# Mutational analysis of a nanobody designed against a putative Fis-like DNA-binding protein

Target, a putative Fis-like DNA-binding protein from a Pseudomonadales bacterium: MAKKNISKAVRRTVEAYIADMEDQEITDLYELVLKEVEAPMLNSVLRHTGNNQSKTATMLGLSRGTLRKKLRKYRLL

Starting nanobody, numbered sequentially along the chain: QVQLVESGGGSVQAGGSLRLSCAASGQTSKIATMGWFRQAPGKEREGVAALGRLLKEAYYADSVKGRFTVSLDNAKNTVYLQMNSLKPEDTALYYCAADSGPGLLANPDDPDTYWGQGTQVTVSA

A model of the two together, with the target as the first chain:
Amino acid sequence: MAKKNISKAVRRTVEAYIADMEDQEITDLYELVLKEVEAPMLNSVLRHTGNNQSKTATMLGLSRGTLRKKLRKYRLL
Amino acid sequence: QVQLVESGGGSVQAGGSLRLSCAASGQTSKIATMGWFRQAPGKEREGVAALGRLLKEAYYADSVKGRFTVSLDNAKNTVYLQMNSLKPEDTALYYCAADSGPGLLANPDDPDTYWGQGTQVTVSA
Repeated sequence: MAKKNISKAVRRTVEAYIADMEDQEITDLYELVLKEVEAPMLNSVLRHTGNNQSKTATMLGLSRGTLRKKLRKYRLL
Repeated sequence: QVQLVESGGGSVQAGGSLRLSCAASGQTSKIATMGWFRQAPGKEREGVAALGRLLKEAYYADSVKGRFTVSLDNAKNTVYLQMNSLKPEDTALYYCAADSGPGLLANPDDPDTYWGQGTQVTVSA
């Protein structure tokens, strides 16, 4: 299913990044990965709803306040 | 607290090649995207190429597609711009930029964007 493909993509990406960094210390990986998932998800649902934040929040299962914080975080406001 | 230092600029005749480098230092752990902008005299700054650190997806301006290649060495926190088949209209001050989020080329005025001082590229006919 779609979740299996996303899981493989995340795993491959994380493994490749760790290899790329060689002996450099890795911090903040959680946030780096989260940005790559959240931003396109938010953008796709916004596009679907015609930038309607209330409908977007409902579809995502987020409060409107939480949605606005994430939209600011990713410069989608 | 991110410092970006560009190098590799210079003068070349049309048809030539140059390779730009930009090393990031300081608090680089949250940098998600690195890229290149340019500004020719009398023109606005424009995005040239950008690349994500995690997915390594590359974006190019239409005017440079097929001629320029952006790449990234994560271990060295260094982004490169290989510029082939240079034209006089590529003459500009080239800036390295880094950002903590996606969309570097779309939002260059964001206050969270870090900028280098620029390196001059001059292409003579």

All structures and binding changes described here are computational predictions, not experimental observations.

## 1. R53G and D99N

The starting nanobody is the first parent sequence. Its R53, in CDR2, grazes target Y17 and M21, while D99, in CDR3, forms a salt bridge with target R75. In the R53G/D99N variant, the predicted interaction is greatly weakened, and the parent is kept. No reliable binding pose emerges. Glycine may loosen CDR2 and asparagine removes a charge, but the two effects cannot be separated.

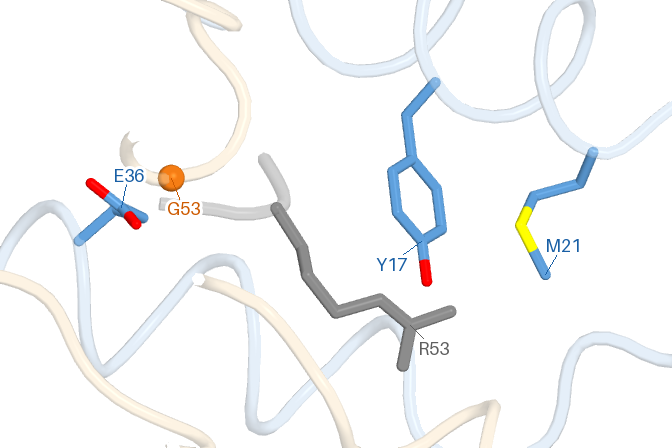
R53G is shown near target Y17, M21 and E36, with the old side chain in gray, the new one in orange and target residues in blue. Throughout, dashed lines are the polar contacts of just the one model drawn; some don't hold up in repeat predictions, and the text doesn't count them.

## 2. R53S and D110E

R53S shortens the same lightly contacting arginine, and D110E lengthens a CDR3 aspartate that rests against target R75 and pairs with its charge. In silico, affinity declines relative to the parent sequence. The complex is again poorly defined. Since glutamate preserves the charge, the cause may be its extra length or the loss of R53.

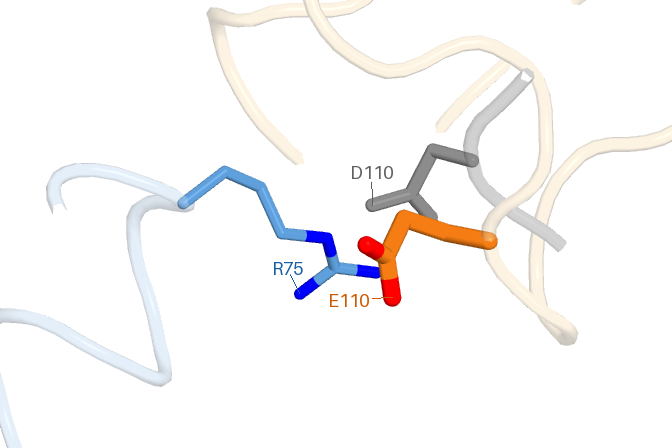
D110E is shown beside target R75.

## 3. R53Q and L54I

R53Q is paired with L54I, which alters a CDR2 leucine lying against target T13, Y17, V33 and E36. The predicted outcome is a large loss of affinity. The variant has no dependable pose. Isoleucine branches closer to the backbone than leucine and may fit this helical surface less well, although R53 has also been replaced in every variant so far.

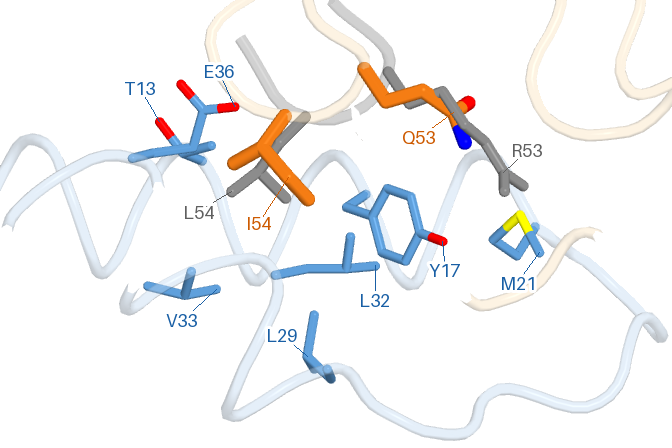
L54I and R53Q are shown with target T13, Y17, M21, L32, V33 and E36.

## 4. L54V and K56Y

L54V shortens that leucine, and K56Y replaces a CDR2 lysine that forms a salt bridge with target D20. Relative to the parent sequence, the pair seems to strongly disfavor modelled complex formation. No placement can be trusted, but valine would plausibly underfill the leucine's site, and tyrosine cannot supply a positive charge.

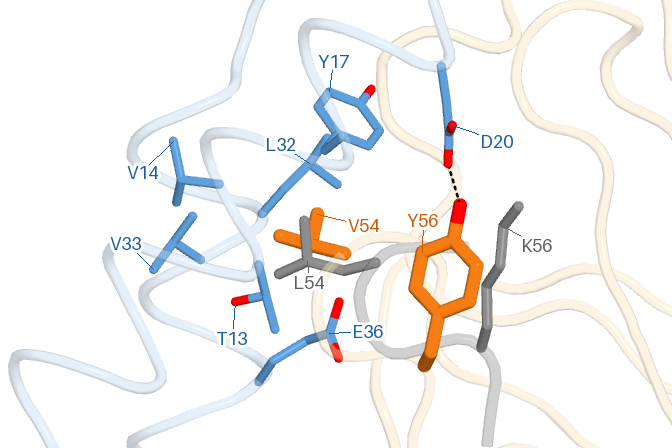
L54V and K56Y are shown with target T13, Y17, D20, V33 and E36.

## 5. A32V and D110T

A32V enlarges a CDR1 alanine that only brushes target L32, while D110T removes the charge paired with target R75. In this variant, the predicted interaction is strengthened, and it becomes the parent sequence.

Binder V32 now packs against target L32, and T110 stays against R75 through a hydrogen bond. Elsewhere, binder K30 gains a salt bridge with target D28, and binder L55 loses its packing with target T13. Added nonpolar contact may explain the gain, and a neutral residue is evidently tolerated at 110.

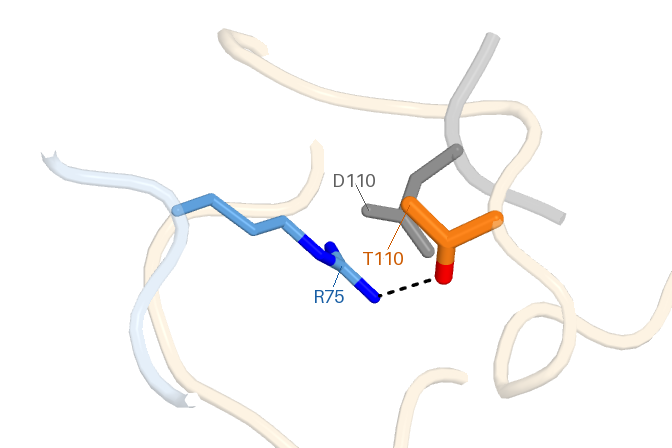
D110T is shown beside target R75.

## 6. D99T and S100T

D99T replaces the aspartate bridging to target R75, and S100T alters its neighbor, which makes a backbone hydrogen bond with target K35. In silico, affinity is on par with the parent sequence, which is retained.

T99 has no stable target contact, while T100 keeps the backbone bond. Framework residues N74 and A75 lose their packing with target M21 and E22, respectively. The salt bridge from position 99 therefore appears dispensable.

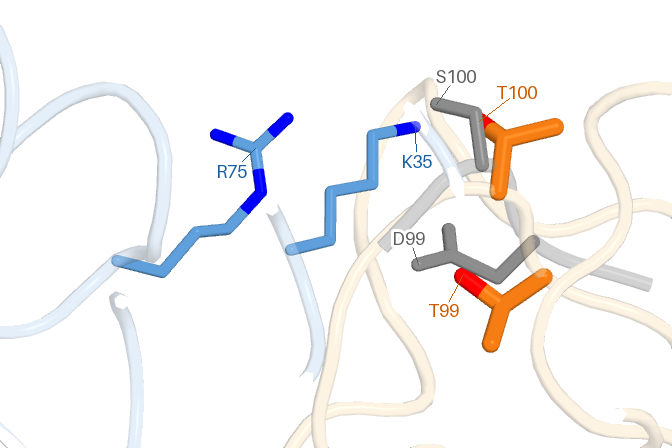
S100T and D99T are shown with target K35 and R75.

## 7. P102M and N107D

Both mutations fall in CDR3, where P102 rests on target Y74 and N107 skims target R75. The predicted outcome is a loss of affinity. M102 lies against target A39 instead, and D107 forms a backbone hydrogen bond with R75 but no salt bridge. Giving up proline's rigidity or adding a charge at 107 may outweigh these contacts.

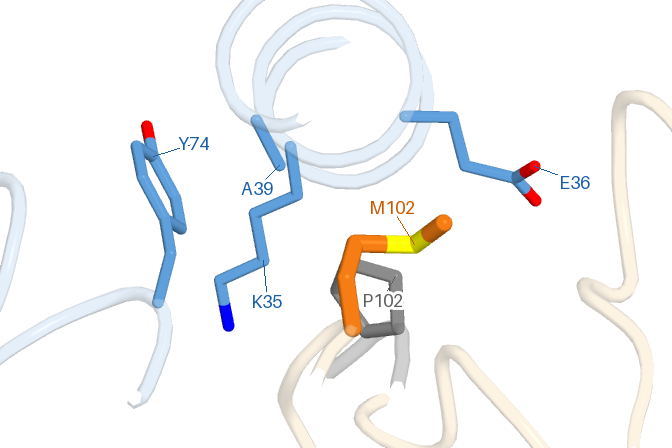
P102M is shown with target K35, E36, A39 and Y74.

## 8. G101L and N107L

G101L adds a side chain where CDR3 has no stable target contact, and N107L replaces the asparagine at the edge of target R75. The pair seems to favor modelled complex formation, and both mutations enter the parent sequence.

L101 packs against target K35, Y74 and R75, whereas L107 makes only slight contact with R75. Binder P102 shifts from target Y74 to E36. A leucine suits both an aromatic ring and the aliphatic stems of lysine and arginine, making L101 the likelier contributor, though it is not tested alone.

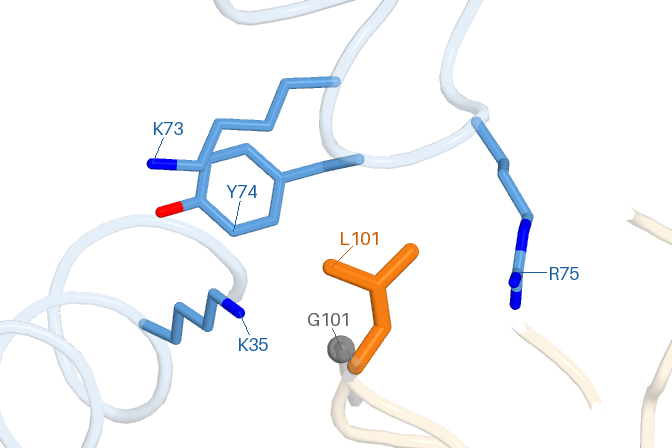
G101L is shown with target K35, K73, Y74 and R75.

## 9. P108V and D112E

In CDR3, P108V replaces a proline with no lasting target contact, and D112E extends an aspartate that just reaches target R75. In this variant, the predicted interaction is greatly weakened.

E112 gains packing and a salt bridge with R75, V108 still makes no stable contact, and binder P102 loses its packing with target E36. These contacts hardly explain so large a decline. P108 may hold the loop in shape.

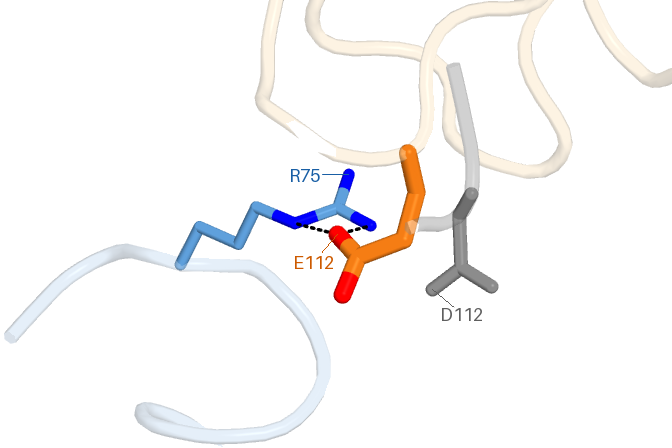
D112E is shown beside target R75.

## 10. L54Y and D112Q

L54Y places an aromatic ring where leucine meets target T13, Y17, L32, V33 and E36, and D112Q neutralizes the aspartate near target R75. In silico, affinity falls far below that of the parent sequence. No credible pose is found. Tyrosine may be too bulky for the site, although the lost charge could also contribute.

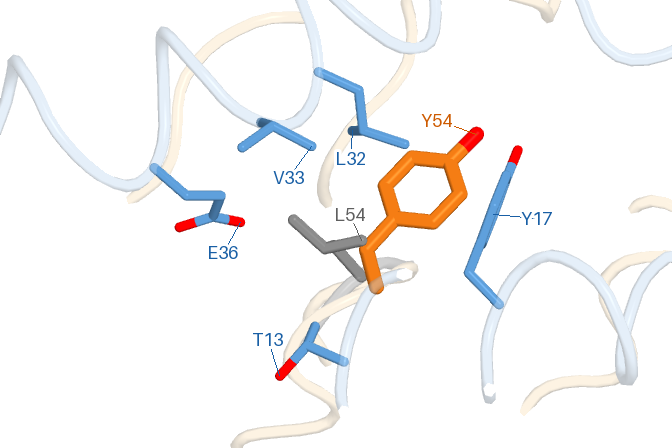
L54Y is laid onto the parent's pose among target T13, Y17, L32, V33 and E36.

## 11. D99S and S100F

D99S removes the salt-bridging partner of target R75, and S100F enlarges the residue whose backbone bonds to target K35. The predicted outcome is a gain of affinity, and both mutations are carried forward.

S99 has no persistent target contact, and F100 keeps only the backbone bond. Binder P111 now packs against R75, while T110 loses its hydrogen bond to that arginine and P102 its packing with target E36. The contacts give no clear explanation, though a subtle reshaping of CDR3 is possible.

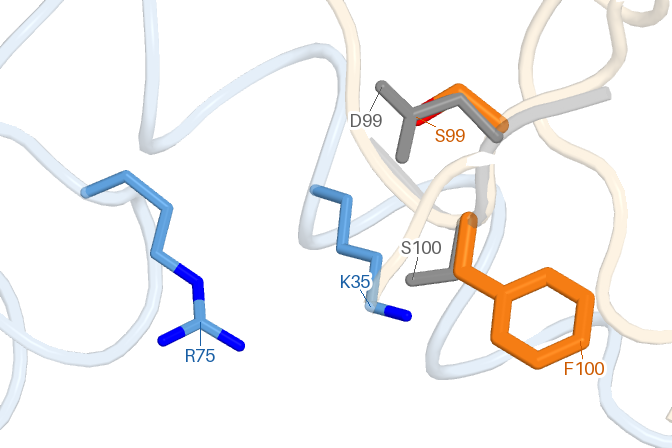
S100F and D99S are shown with target K35 and R75.

## 12. L54T and F100Y

L54T makes the residue against target T13, Y17, L32 and V33 smaller and more polar. F100Y adds a hydroxyl to the residue bonded to target K35. Together they seem to strongly disfavor modelled complex formation. The pose is unresolved. Threonine probably covers the largely hydrophobic patch poorly, but an effect of Y100 cannot be excluded.

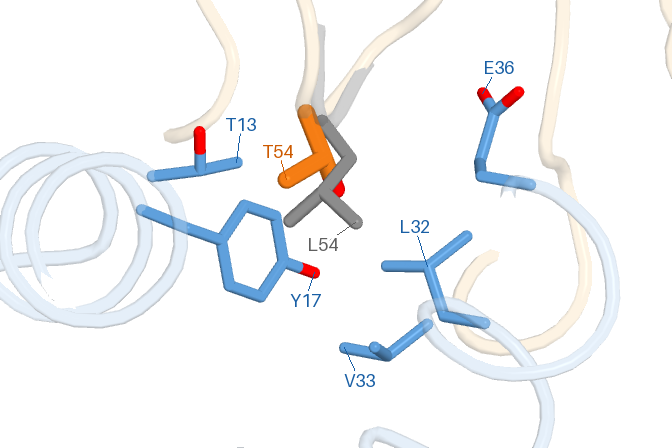
L54T is laid onto the parent's pose among target T13, Y17, L32, V33 and E36.

## 13. I31V and L107D

I31V trims a CDR1 residue in marginal contact with target L32, and L107D replaces a leucine that now packs against target R75. In this variant, the predicted interaction is weakened. V31 keeps its marginal contact, but D107 only grazes R75. As in variant 7, aspartate forms no salt bridge, suggesting that nonpolar packing serves this position better than complementary charge.

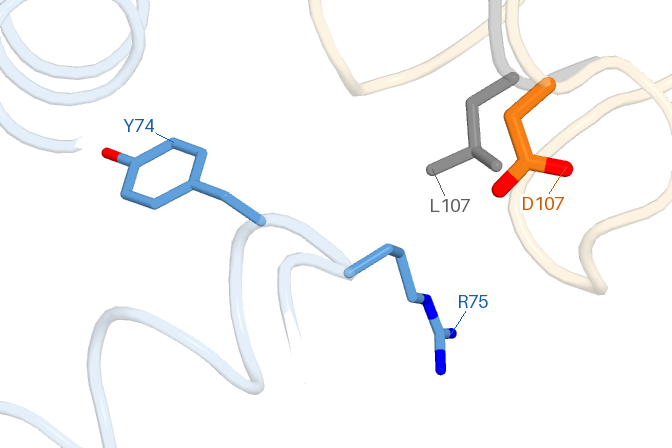
L107D is shown with target Y74 and R75.

## 14. I31Y and L54W

I31Y and L54W introduce aromatic rings at the edge of target L32 and on the patch formed by target T13, Y17, L32 and V33, respectively. In silico, affinity drops sharply relative to the parent sequence. The complex cannot be placed reliably. Crowding by either ring is plausible, and the result resembles that of the variant carrying L54Y.

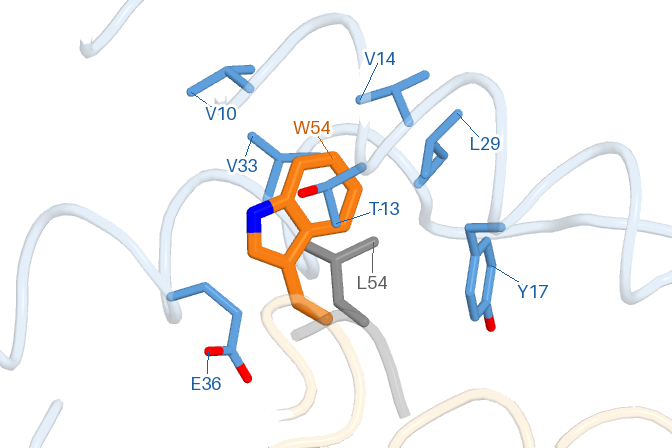
L54W is shown with target V10, T13, V14, Y17, L29, V33 and E36.

## 15. L101I and L107Y

L101I and L107Y replace the CDR3 leucines resting on target Y74 and R75, respectively. The predicted outcome is a loss of affinity.

I101 packs against both Y74 and R75, Y107 moves to target L76, and binder P102 regains contact with Y74. The added contacts do not account for the decline. Altered branching at 101 or the departure of residue 107 from R75 may be responsible.

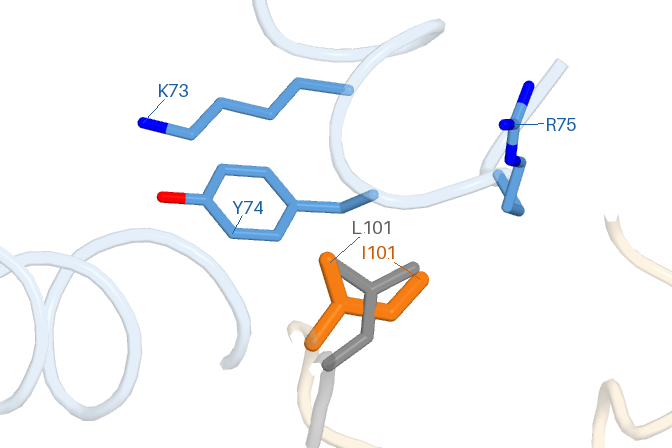
L101I is shown with target K73, Y74 and R75.

## 16. S29Y and P111E

S29Y replaces a CDR1 serine that hydrogen-bonds to target T27 and D28 and packs against the latter. P111E replaces a proline lying on target R75. The pair seems to disfavor modelled complex formation.

Y29 still rests on D28 but loses both hydrogen bonds, while E111 keeps its packing and adds a salt bridge with R75. That bridge apparently cannot offset the lost bonds, the lost proline constraint, or both.

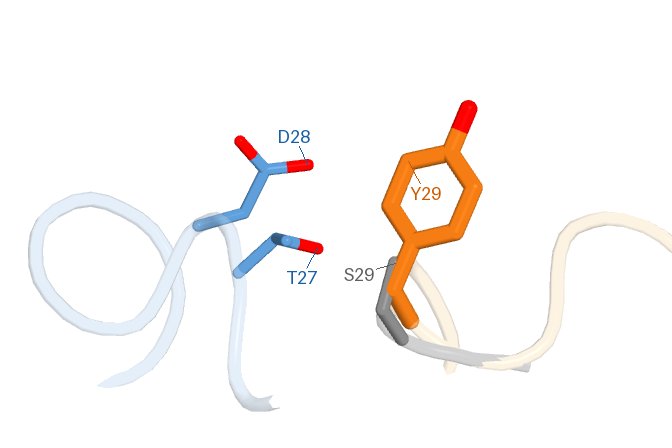
S29Y is shown with target T27 and D28.

## 17. L55P and T110P

L55P and T110P introduce prolines where CDR2 meets target E36 and CDR3 meets target R75. In this variant, the predicted interaction is weakened. P55 packs against target T13 instead, and P110 has no stable target contact. Proline restricts the backbone and lacks an amide hydrogen, so it may distort either loop.

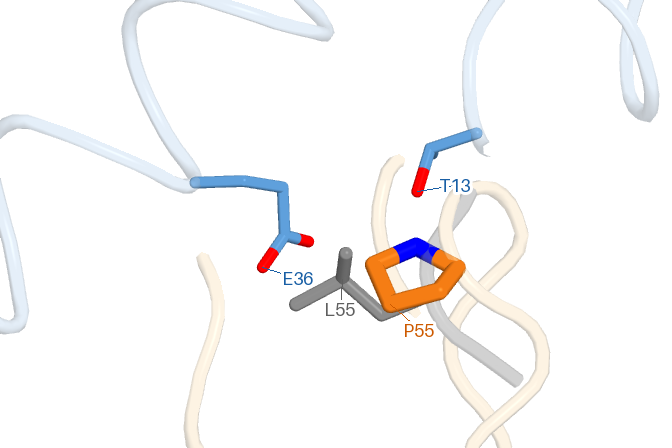
L55P is shown with target T13 and E36.

## 18. R53N and L107I

R53N shortens the arginine skimming target Y17 and M21, and L107I changes the branching of the leucine on target R75. In silico, affinity declines relative to the parent sequence.

N53 just reaches Y17, and I107 loses stable target contact. Binder L54 no longer packs against target L32. Framework N74 gives up its packing with target Y17 and its hydrogen bond to target D20 and settles on M21, while framework A75 packs against target E22. This shift suggests that R53 helps position its neighbors, though the lost packing at 107 may also matter.

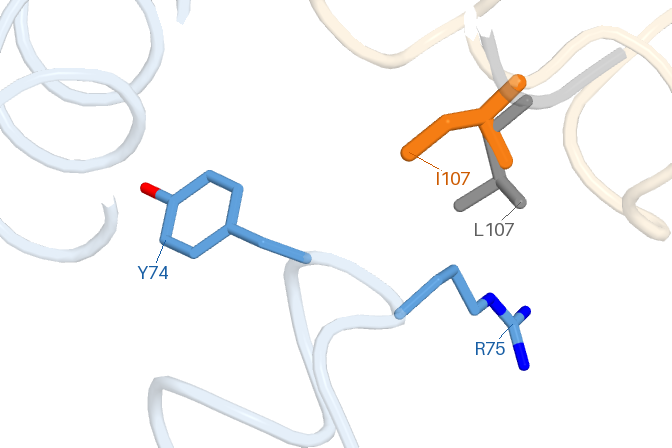
L107I is shown with target Y74 and R75.

## 19. L54I and F100E

L54I again alters the leucine on target T13, Y17, L32 and V33, and F100E puts an acid at the position bonded to target K35. The predicted outcome is a loss of affinity, and the parent sequence is retained.

I54 keeps these contacts and adds packing and a backbone hydrogen bond with target E36. E100 keeps its backbone bond but forms no salt bridge. The contacts leave the loss unexplained, and either isoleucine's shape or the replacement of phenylalanine could underlie it.

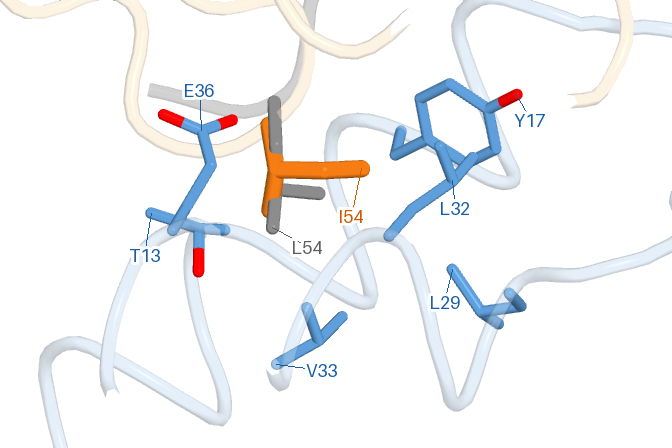
L54I is shown with target T13, Y17, L29, L32, V33 and E36.

## The final design and what the predictions favor

The best design is variant 11, which carries A32V, D99S, S100F, G101L, N107L and D110T. Its predicted binding is far better than that of the starting nanobody, although the modelled interface is only moderately confident.

Final sequence: QVQLVESGGGSVQAGGSLRLSCAASGQTSKIVTMGWFRQAPGKEREGVAALGRLLKEAYYADSVKGRFTVSLDNAKNTVYLQMNSLKPEDTALYYCAASFLPGLLALPDTPDTYWGQGTQVTVSA

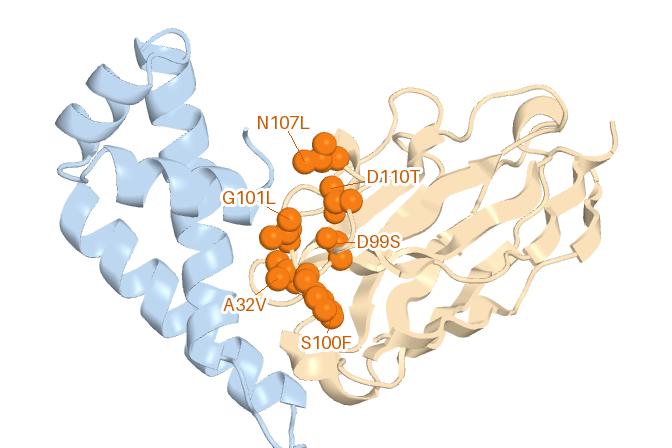
The final complex is shown with the target in pale blue, the binder in pale orange and the side chains that differ from the start as orange spheres.

On the helical patch formed by target T13, Y17, L32 and V33, the predictions favor leucine at binder position 54. Every variant with a smaller, aromatic or differently branched residue there fares worse, as does every variant lacking R53, although each carries a second mutation. Binder V32 and L55 add packing against target E36. Polar contacts border this region, with binder S29 bonding to target T27 and D28, and binder K56 and N74 engaging target D20.

Around target K35, Y74 and R75, the predictions favor mostly nonpolar packing from CDR3. Binder L101 covers Y74, P102 meets K35 and target A39, and L107, T110 and P111 lie against R75, with D112 supplying a salt bridge. Position 100 bonds to K35 through its backbone and is phenylalanine in the best design, while position 99 can be small and neutral.

The predictions argue against changing R53 or L54, enlarging S29, introducing prolines at 55 and 110, or replacing the existing CDR3 prolines. They also discourage adding acids merely because target K35 and R75 are basic: every variant with a new acidic residue in CDR3 loses predicted affinity, even when a new salt bridge forms.